Q: Which surface of PPTI, a Kunitz-type serine protease inhibitor from Pseudocerastes persicus, does this antibody Fv cover?

The target is: EDRPKFCYLPDDPGVCKAHIPRFYYNPASNKCKEFIYGGCGGNANNFETRAECRHTCVASRKGGPRRP

The starting binder is: VH: EVQLVQSGAEVKKPGSSVKVSCKASGGTFREDAFSWVRQAPGQGLEWMGGILPIYGLTNYAQKFQGRVTITADESTSTAYMELSSLRSEDTAVYYCARGPGSENFLLGSWGQGTLVTVSS VL: NFMLTQPHSVSESPGKTVTISCTRSSGSIIRNNVYWYQQRPGSAPTTVIYRNTNRPSGVPDRFSGSIDSSSNSASLTISGLKTEDEADYYCQSFEDIEFVIVFGGGTKLTVL

Co-folded model of the target and the binder:
């Protein structure tokens, strides 16, 4: 089960100038990181909570290998 | 300076395939987004698909799904678009376009275009 | 997917102002950035507006972009029209869940 394609988009504050803490998925580290969202625009790689980001972009990665 | 140089014009028969190349210079090839856009004579711009080379991530417009393949070769800084099962309606100028990685959906630089003519 | 609707053609005299609209059929126009391209005959398109309102280096400040959420549209405004502005203009936006890029149908600007 592949990770949604929008998880590969960059963190995009959008064009508004508010200061809203949000989370995005970083493919290089396979982790959800914080960024400041401006309040409008941007892209779908933008989550209100780290848990939501992890469930969408991290947990979707196939479980695969794992534990021996 | 970012530049995109495409391969030359092609004349093809119906049912065949065409592969157009797009050599990029300047910028960071691997991190940029590349799109292919076509324009039939006298008509508007039509997005065909694109690639993010850093992730090998491709996506295609539904109309071309199954007939188009977009690839990238980092060693030569070249993107490719192959369109199969050609028909006369595929006669068009095919453009490659490049946007920086931070702006995946911007078509900031365009190649000169490649005319593909499909005729019997 | 969604559509971006532009007028087929507009015309205006040198020195005047023209506005080209770009109406999004579904989803909010403010959700995803809007880009504008100029295409002169026989040439590849070039960017005149990105991220709704920004001009790339080299684009005159008489080109401006705007967004109107109430009509769900974007606009390209060209003031002080010059004959060299005669070209086709395309708006473009996207849908980022499925990575779809959509162009408007294009507008032919004639400068009389």
């Amino acid at each position: 089960e592949d990770r949604p394609k929008f998880c590969y988009l960059p963190d995009d504050p959008g064009v508004c100038k508010a200061h809203i803490p949000r989370f995005y998925y970083n493919p290089a580290s396979n982790k959800c990181k914080e960024f400041i969202y401006g309040g409008c625009g941007g892209n779908a790689n933008n989550f209100e909570t780290r848990a939501e980001c992890r469930h969408t972009c991290v947990a979707s990665r196939k479980g695969g290998p794992r534990r021996p | 300076e970012v530049q995109l140089v495409q391969s030359g014009a092609e004349v093809k028969k119906p049912g065949s395939s065409v592969k157009v190349s797009c050599k990029a210079s300047g910028g960071t090839f691997r991190e940029d987004a590349f799109s292919w856009v076509r324009q039939a004579p006298g008509q508007g711009l039509e997005w065909m698909g694109g690639i993010l080379p850093i992730y090998g991530l491709t996506n295609y417009a539904q109309k071309f799904q199954g007939r188009v393949t977009i690839t990238a070769d980092e060693s030569t800084s070249t993107a490719y678009m192959e369109l199969s099962s050609l028909r006369s309606e595929d006669t068009a100028v095919y453009y490659c376009a490049r946007g920086p990685g931070s702006e995946n959906f911007l078509l900031g630089s365009w190649g000169q275009g490649t005319l593909v003519t499909v005729s019997s | 997917n969604f559509m971006l609707t532009q007028p087929h053609s507009v015309s205006e005299s040198p020195g005047k102002t023209v506005t080209i609209s770009c109406t999004r059929s579904s989803g909010s126009i403010i959700r995803n950035n809007v880009y504008w391209y100029q295409q002169r005959p026989g040439s590849a398109p070039t960017t005149v507006i990105y991220r709704n309102t920004n001009r790339p280096s080299g684009v005159p400040d008489r080109f401006s972009g705007s967004i109107d959420s109430s009509s769900n549209s974007a606009s390209l405004t060209i003031s002080g029209l010059k004959t060299e502005d005669e070209a086709d203009y395309y708006c473009q936006s996207f849908e980022d869940i499925e990575f779809v890029i959509v162009f408007g149908g294009g507008t032919k600007l004639t400068v009389l």

A: It covers a helical patch at Lys5, Phe6 and Tyr8, plus loops carrying Leu9, Pro10, Asp12, Pro27 and Gly41 through Ala44. Every structure and effect on binding here comes from computation, not experiment. H: and L: mark the binder's heavy and light chains, each numbered sequentially, and unprefixed residues are the target's. Each mutant is built on the baseline, the best design so far.

Q: After L:N32L + L:F94T, does the binder bind more or less avidly?

A: Far less avidly, the prediction says. Both original residues only graze Gly42, and the mutant has no reliable placement on the target. Such faint contacts don't explain so large a loss.

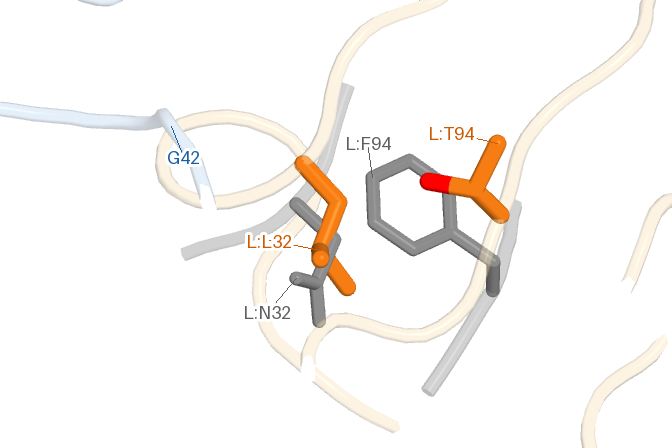
L:N32L + L:F94T beside Gly42, with old side chains gray, new ones orange and the target blue. Throughout, dashed lines are the polar contacts of just the one model drawn; the text follows the consensus of the predictions, so the two can differ.

Q: What is the expected affinity change for H:T58G + H:F105M + L:D96Y?

A: A large decrease. In the baseline, the H:Thr58 backbone hydrogen-bonds to Lys5, H:Phe105 rests on Leu9, and L:Asp96 fits against Asn43 and Ala44, bonding to the latter's backbone. No convincing complex forms afterward, and the blame can't be divided.

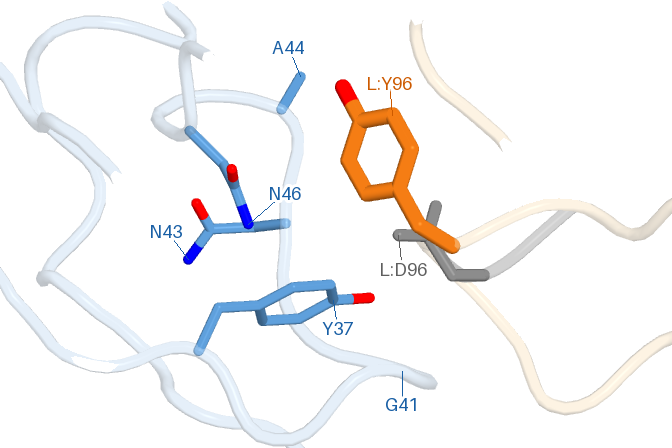
L:D96Y near Gly41, Asn43 and Ala44, with the old binder laid onto the new pose.

Q: Is L:D96Q beneficial, detrimental or neutral?

A: Detrimental, as modelled, and the pose becomes uncertain. Glutamine is longer and uncharged, so it may fit poorly where the short aspartate meets the Ala44 backbone.

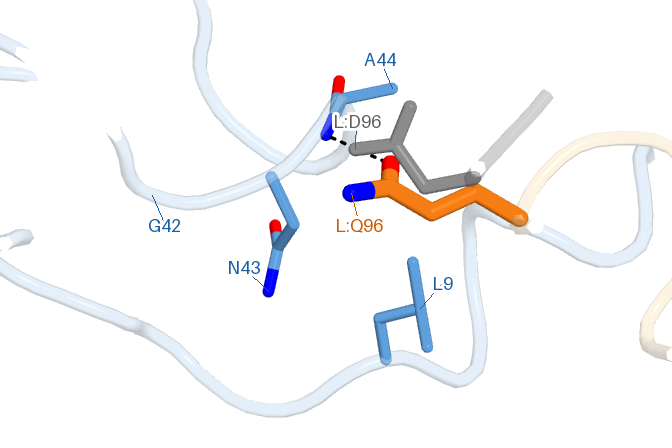
L:D96Q with Leu9, Gly42, Asn43 and Ala44.

Q: Is L:R31L worth synthesizing for tighter binding?

A: No, it probably binds worse, by the prediction. Leucine still skims Gly41 and Gly42, but neighboring L:Ile30 loses its backbone hydrogen bond with Gly41. A greasy side chain may be a poor match for this exposed backbone.

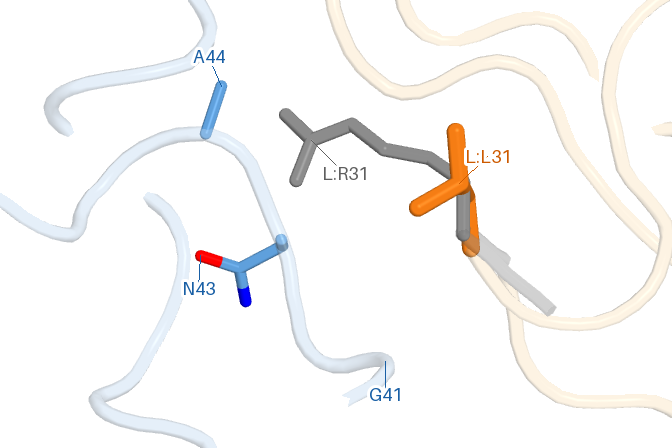
L:R31L with Gly41, Asn43 and Ala44.

Q: Can H:G101L + L:R31S + L:N54K out-bind the baseline?

A: Yes, it is predicted to, and it becomes the new baseline. H:Leu101 brushes Tyr8 and Pro10, L:Ser31 stays lightly against the glycines, and L:Lys54 makes no lasting contact. The gain may be indirect: H:Asn104 leaves Leu9 to hydrogen-bond with Asp12 and Asn43, and the negative H:Glu103 no longer sits near the negative Asp12. No single substitution can take the credit.

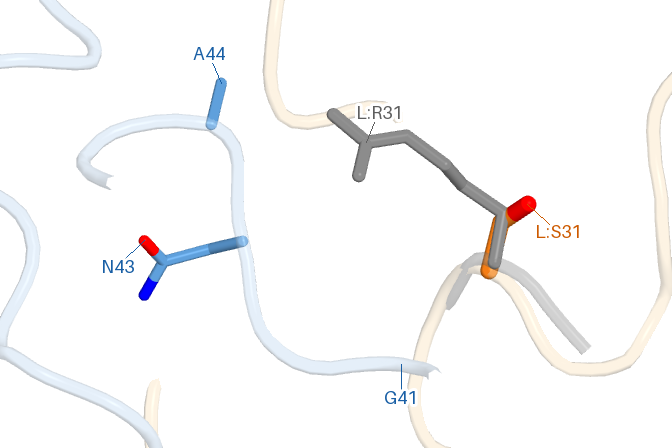
L:R31S with Gly41, Asn43 and Ala44.

Q: Does H:L101E + L:D96N bind more or less avidly?

A: Much less avidly, as computed, with no dependable pose. Glutamate brings a charge toward the rings of Tyr8 and Pro10, while asparagine removes one beside the Ala44 backbone. Either could be costly.

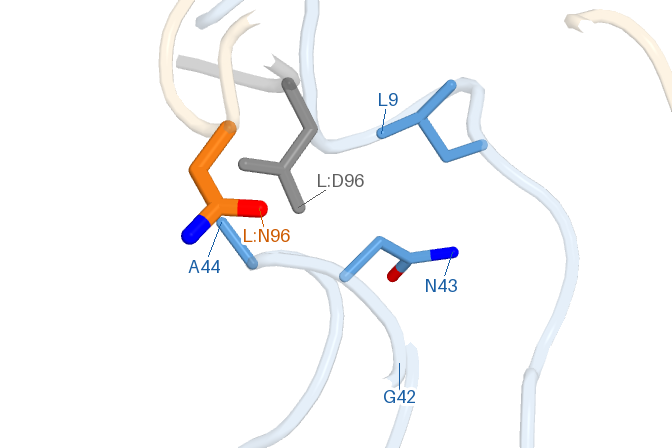
L:D96N with Leu9, Gly42, Asn43 and Ala44.

Q: What affinity change is expected for H:D32Y + L:T53N?

A: A decrease. Neither position holds the target before or after, yet H:Asn104 trades Asp12 and Asn43 for the Tyr8 backbone. L:Ile30 also loses its Gly41 bond and settles against Val15 and Cys40. The cause may be a shift in the binding loops.

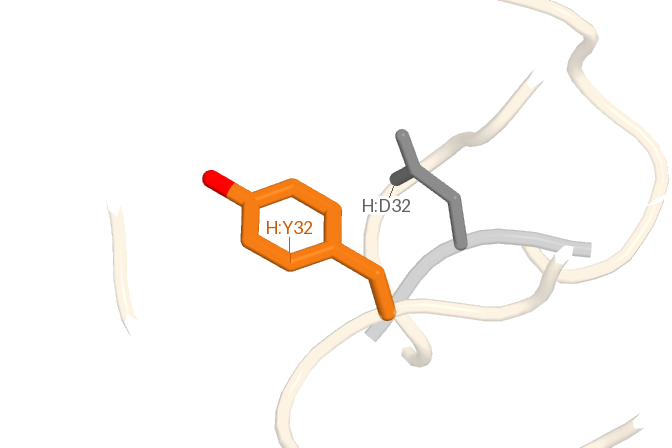
H:D32Y, with no target residue close enough to draw.

Q: Which label fits L:R51N: beneficial, detrimental or neutral?

A: Probably detrimental, as predicted. L:Arg51 forms a salt bridge with Asp12, whereas asparagine merely grazes Val15. It presumably lacks the reach and charge to pair with that carboxylate.

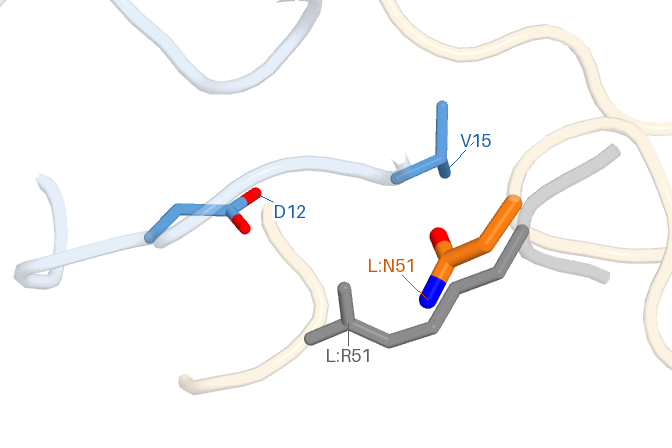
L:R51N with Asp12 and Val15.

Q: Is H:L57Y + H:N104S worth making if I want tighter binding?

A: No, it is expected to bind far worse. H:Leu57 lies against Lys5 and Tyr8, and H:Asn104 bonds to Asp12 and Asn43. Tyrosine might crowd the first site, or serine fall short of the second, but the mutant's pose is too uncertain to tell.

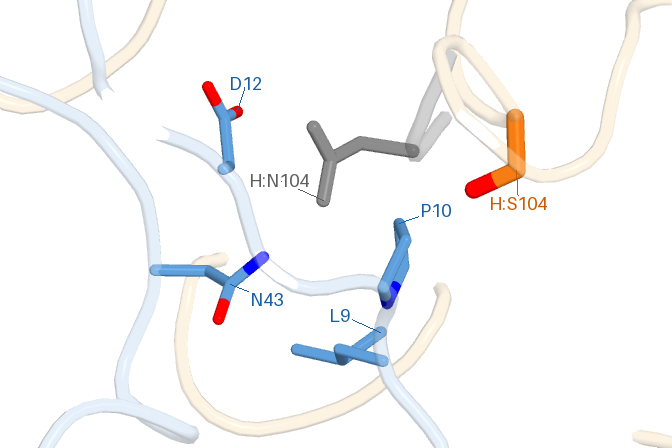
H:N104S with Leu9, Pro10, Asp12 and Asn43.

Q: Can H:N104K out-bind the baseline?

A: No, its predicted binding falls far short, and it finds no settled position. A positive charge near Asp12 sounds attractive, but lysine may be too long, and it cannot both donate and accept hydrogen bonds as asparagine can.

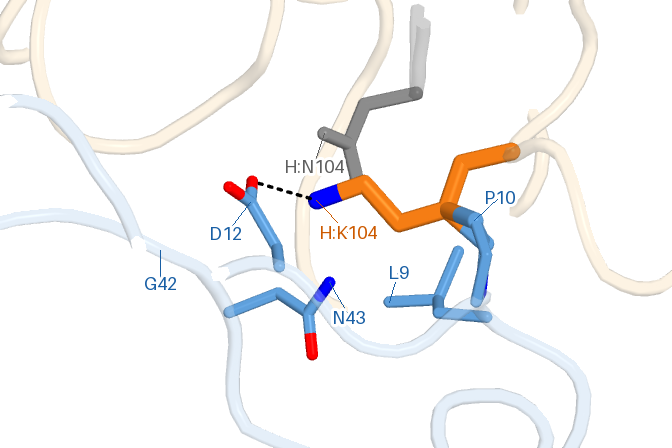
H:N104K with Leu9, Pro10, Asp12 and Asn43.

Q: After H:G99L + H:N104Q + L:S31R, is binding more or less avid?

A: Apparently neither; predicted binding is about the same, so the baseline stays. H:Gln104 leans on Leu9 and Pro10 instead of bonding to Asp12 and Asn43. H:Leu99 stays off the target, and L:Arg31 skims the glycines. The L:Arg51 salt bridge and L:Ile30 backbone bond also disappear, so the contacts don't readily explain the tie.

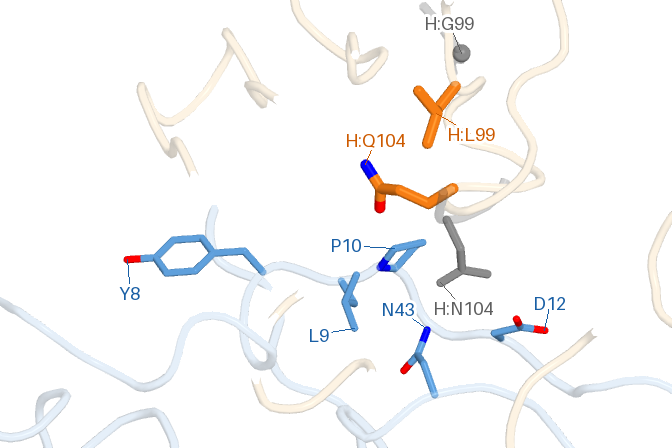
H:G99L + H:N104Q with Tyr8, Leu9, Pro10, Asp12 and Asn43.

Q: What is the expected affinity change for H:L52M + H:L57Y + H:N104R?

A: A steep decrease, with no trustworthy complex. H:Leu52 only brushes Tyr8, so likelier causes are the tyrosine replacing H:Leu57 against the helix or the long arginine at the Asp12 and Asn43 site.

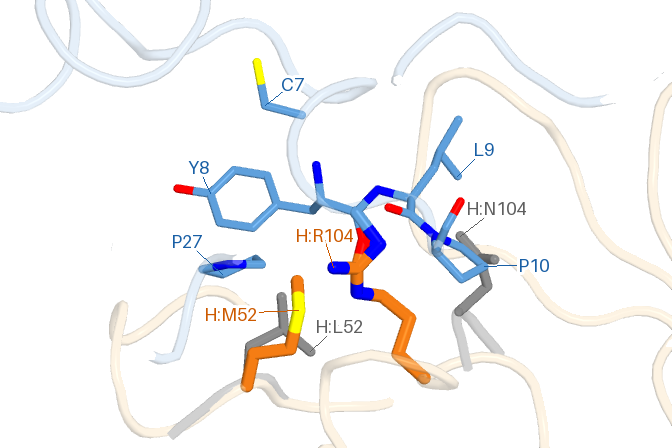
H:L52M + H:N104R near Tyr8, Leu9, Pro10 and Pro27, with the old binder laid onto the new pose.

Q: Is H:Y55R + H:L57E + L:I30T beneficial, detrimental or neutral?

A: Strongly detrimental in the prediction, which leaves the pose unresolved. H:Tyr55 covers Tyr8 and Pro27, H:Leu57 covers Lys5 and Tyr8, and L:Ile30 bonds to Gly41 through its backbone. Charged side chains plausibly suit the Tyr8 patch poorly, though no substitution is isolated.

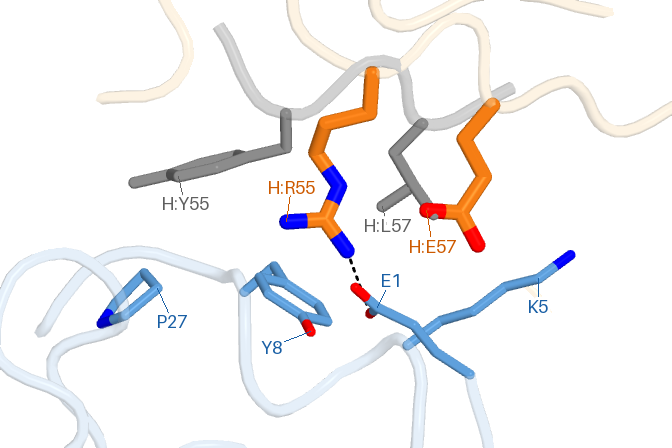
H:Y55R + H:L57E with Glu1, Lys5, Tyr8 and Pro27.

Q: Would H:L57F + L:S31D + L:D96H be worth synthesizing for affinity?

A: No, it is predicted to bind worse. The new residues keep the old contacts, and L:His96 even adds Leu9. Elsewhere, despite some added packing, H:Thr58 loses its bond to Lys5, L:Ile30 loses its bond to Gly41, and L:Phe99 leaves Phe6. The larger rings may displace their neighbors.

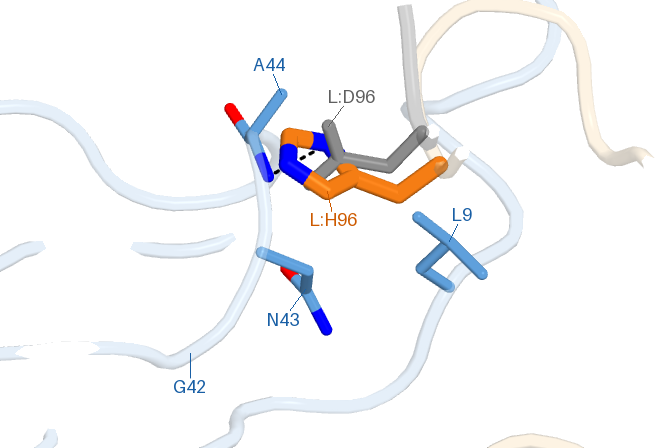
L:D96H with Leu9, Gly42, Asn43 and Ala44.

Q: Can L:E95D + L:I101V out-bind the baseline?

A: Yes, as modelled, and both substitutions carry forward. Neither position steadily touches the target, but L:Phe94 takes over from H:Phe105 against Leu9, and H:Asn59 nestles against Lys5. Shortening these side chains may let the third light-chain loop sit better.

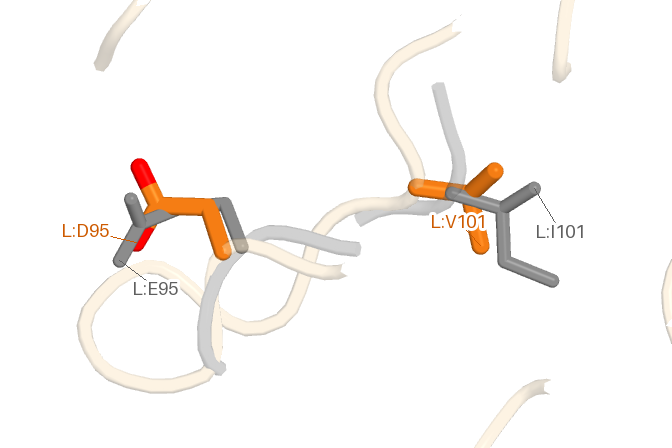
L:E95D + L:I101V, with no target residue near enough to show.

Q: With H:N104H, does the binder bind more or less avidly?

A: Slightly more avidly, by the prediction, making this the baseline. Histidine keeps the hydrogen bonds to Asp12 and Asn43 and also presses against Asn43, although L:Asp96 loses its packing against Ala44. A compact polar ring seems to add surface without sacrificing bonding.

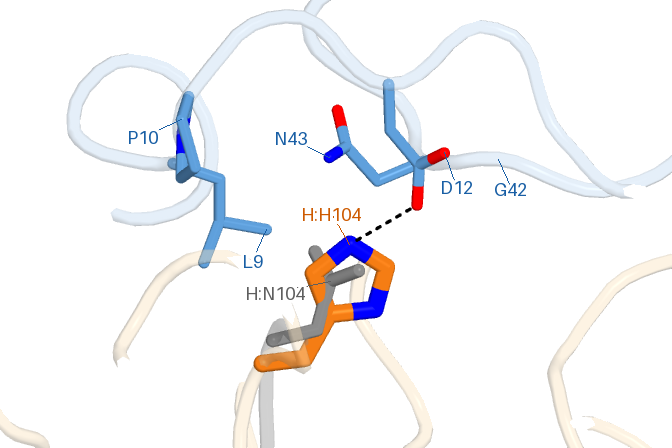
H:N104H with Leu9, Pro10, Asp12 and Asn43.

Q: What affinity change is expected from H:S102V + L:N52Y + L:D96M?

A: A decrease. H:Val102 sits more firmly on Pro10 than serine does, and L:Tyr52 gives up a faint touch on Val15. L:Met96 still meets Asn43 but lacks aspartate's bond to the Ala44 backbone. L:Ile30 also loses its Gly41 bond and L:Phe94 leaves Leu9, losses that may outweigh the new packing.

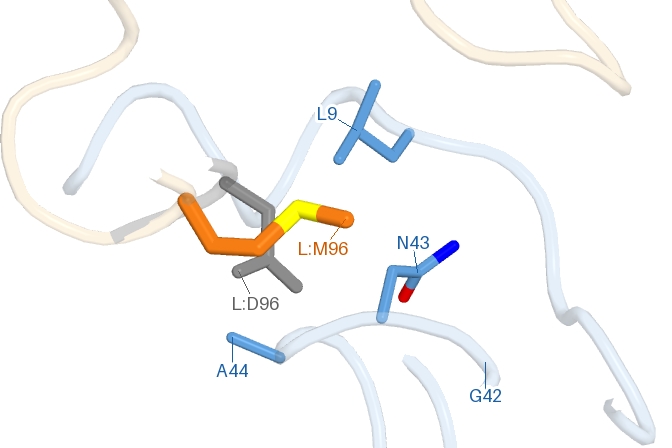
L:D96M with Leu9, Gly42, Asn43 and Ala44.

Q: Choose a label for L:E98H: beneficial, detrimental or neutral.

A: Neutral, as computed, so it isn't kept. Neither side chain engages the target steadily, and added packing of H:His104 against Asp12 brings no evident gain.

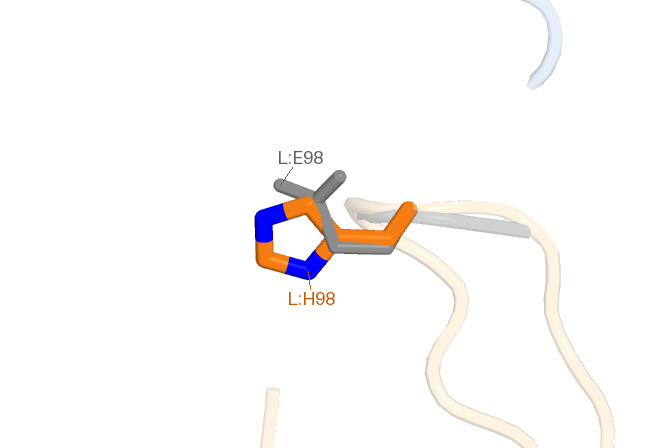
L:E98H, with no target residue within drawing distance.

Q: Is H:H104S + L:S31N + L:N33I worth synthesizing for tighter binding?

A: Probably not; predicted binding looks unchanged, and the baseline stays. H:Ser104 loses the bonds to Asp12 and Asn43, L:Asn31 still skims the glycines, and L:Ile33 turns a light touch on Val15 into real packing. That hydrophobic contact may offset the lost bonds.

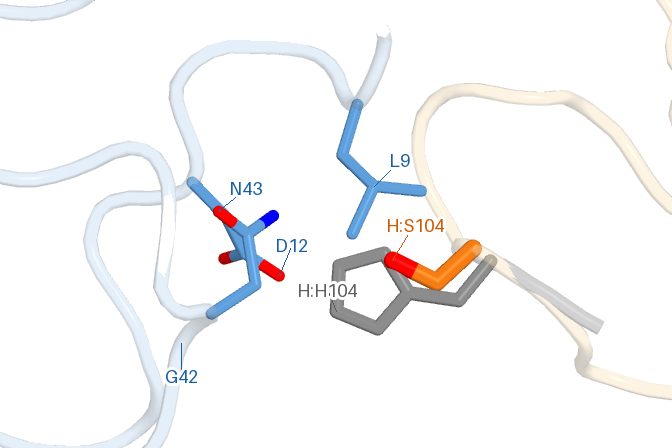
H:H104S with Leu9, Asp12, Gly42 and Asn43.

Q: Which design comes out best overall?

A: The one carrying H:G101L + H:N104H + L:R31S + L:N54K + L:E95D + L:I101V. It is predicted to bind far better than the start, with moderate confidence in its modelled interface.

Its sequence is: VH: EVQLVQSGAEVKKPGSSVKVSCKASGGTFREDAFSWVRQAPGQGLEWMGGILPIYGLTNYAQKFQGRVTITADESTSTAYMELSSLRSEDTAVYYCARGPLSEHFLLGSWGQGTLVTVSS VL: NFMLTQPHSVSESPGKTVTISCTRSSGSIISNNVYWYQQRPGSAPTTVIYRNTKRPSGVPDRFSGSIDSSSNSASLTISGLKTEDEADYYCQSFDDIEFVVVFGGGTKLTVL

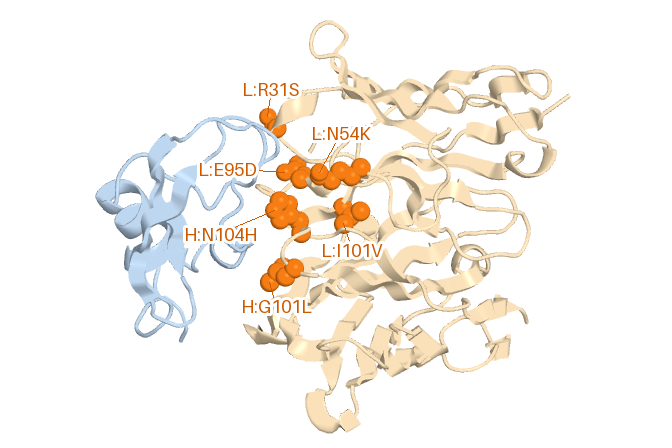
The whole final complex, with the target pale blue, the binder pale orange and side chains that differ from the start as orange spheres.

Q: What does this target want from a binder?

A: The predictions favor nonpolar cover over the helix and nearby loops: H:Tyr55 and H:Leu57 around Tyr8, L:Ile97 and L:Phe99 on Phe6, L:Phe94 and L:Phe99 on Leu9, and H:Leu101 on Pro10.

They also favor well-fitted polar partners. These are the short, acidic L:Asp96 at the Ala44 backbone, probably the positive L:Arg51 at Asp12, and a compact hydrogen-bonding residue, H:His104 or nearly as well H:Asn104, between Asp12 and Asn43. Glutamine or serine there can break even alongside other substitutions. H:Thr58 and H:Asn59 hold Lys5, and the L:Ile30 backbone holds Gly41.

They argue against replacing L:Asp96 or H:Leu57, putting long positive side chains in place of H:His104, and bringing charges onto the Tyr8 patch, though much of that evidence comes from combined substitutions. Residues that never touch the target deserve care too, since changing them can move predicted binding either way.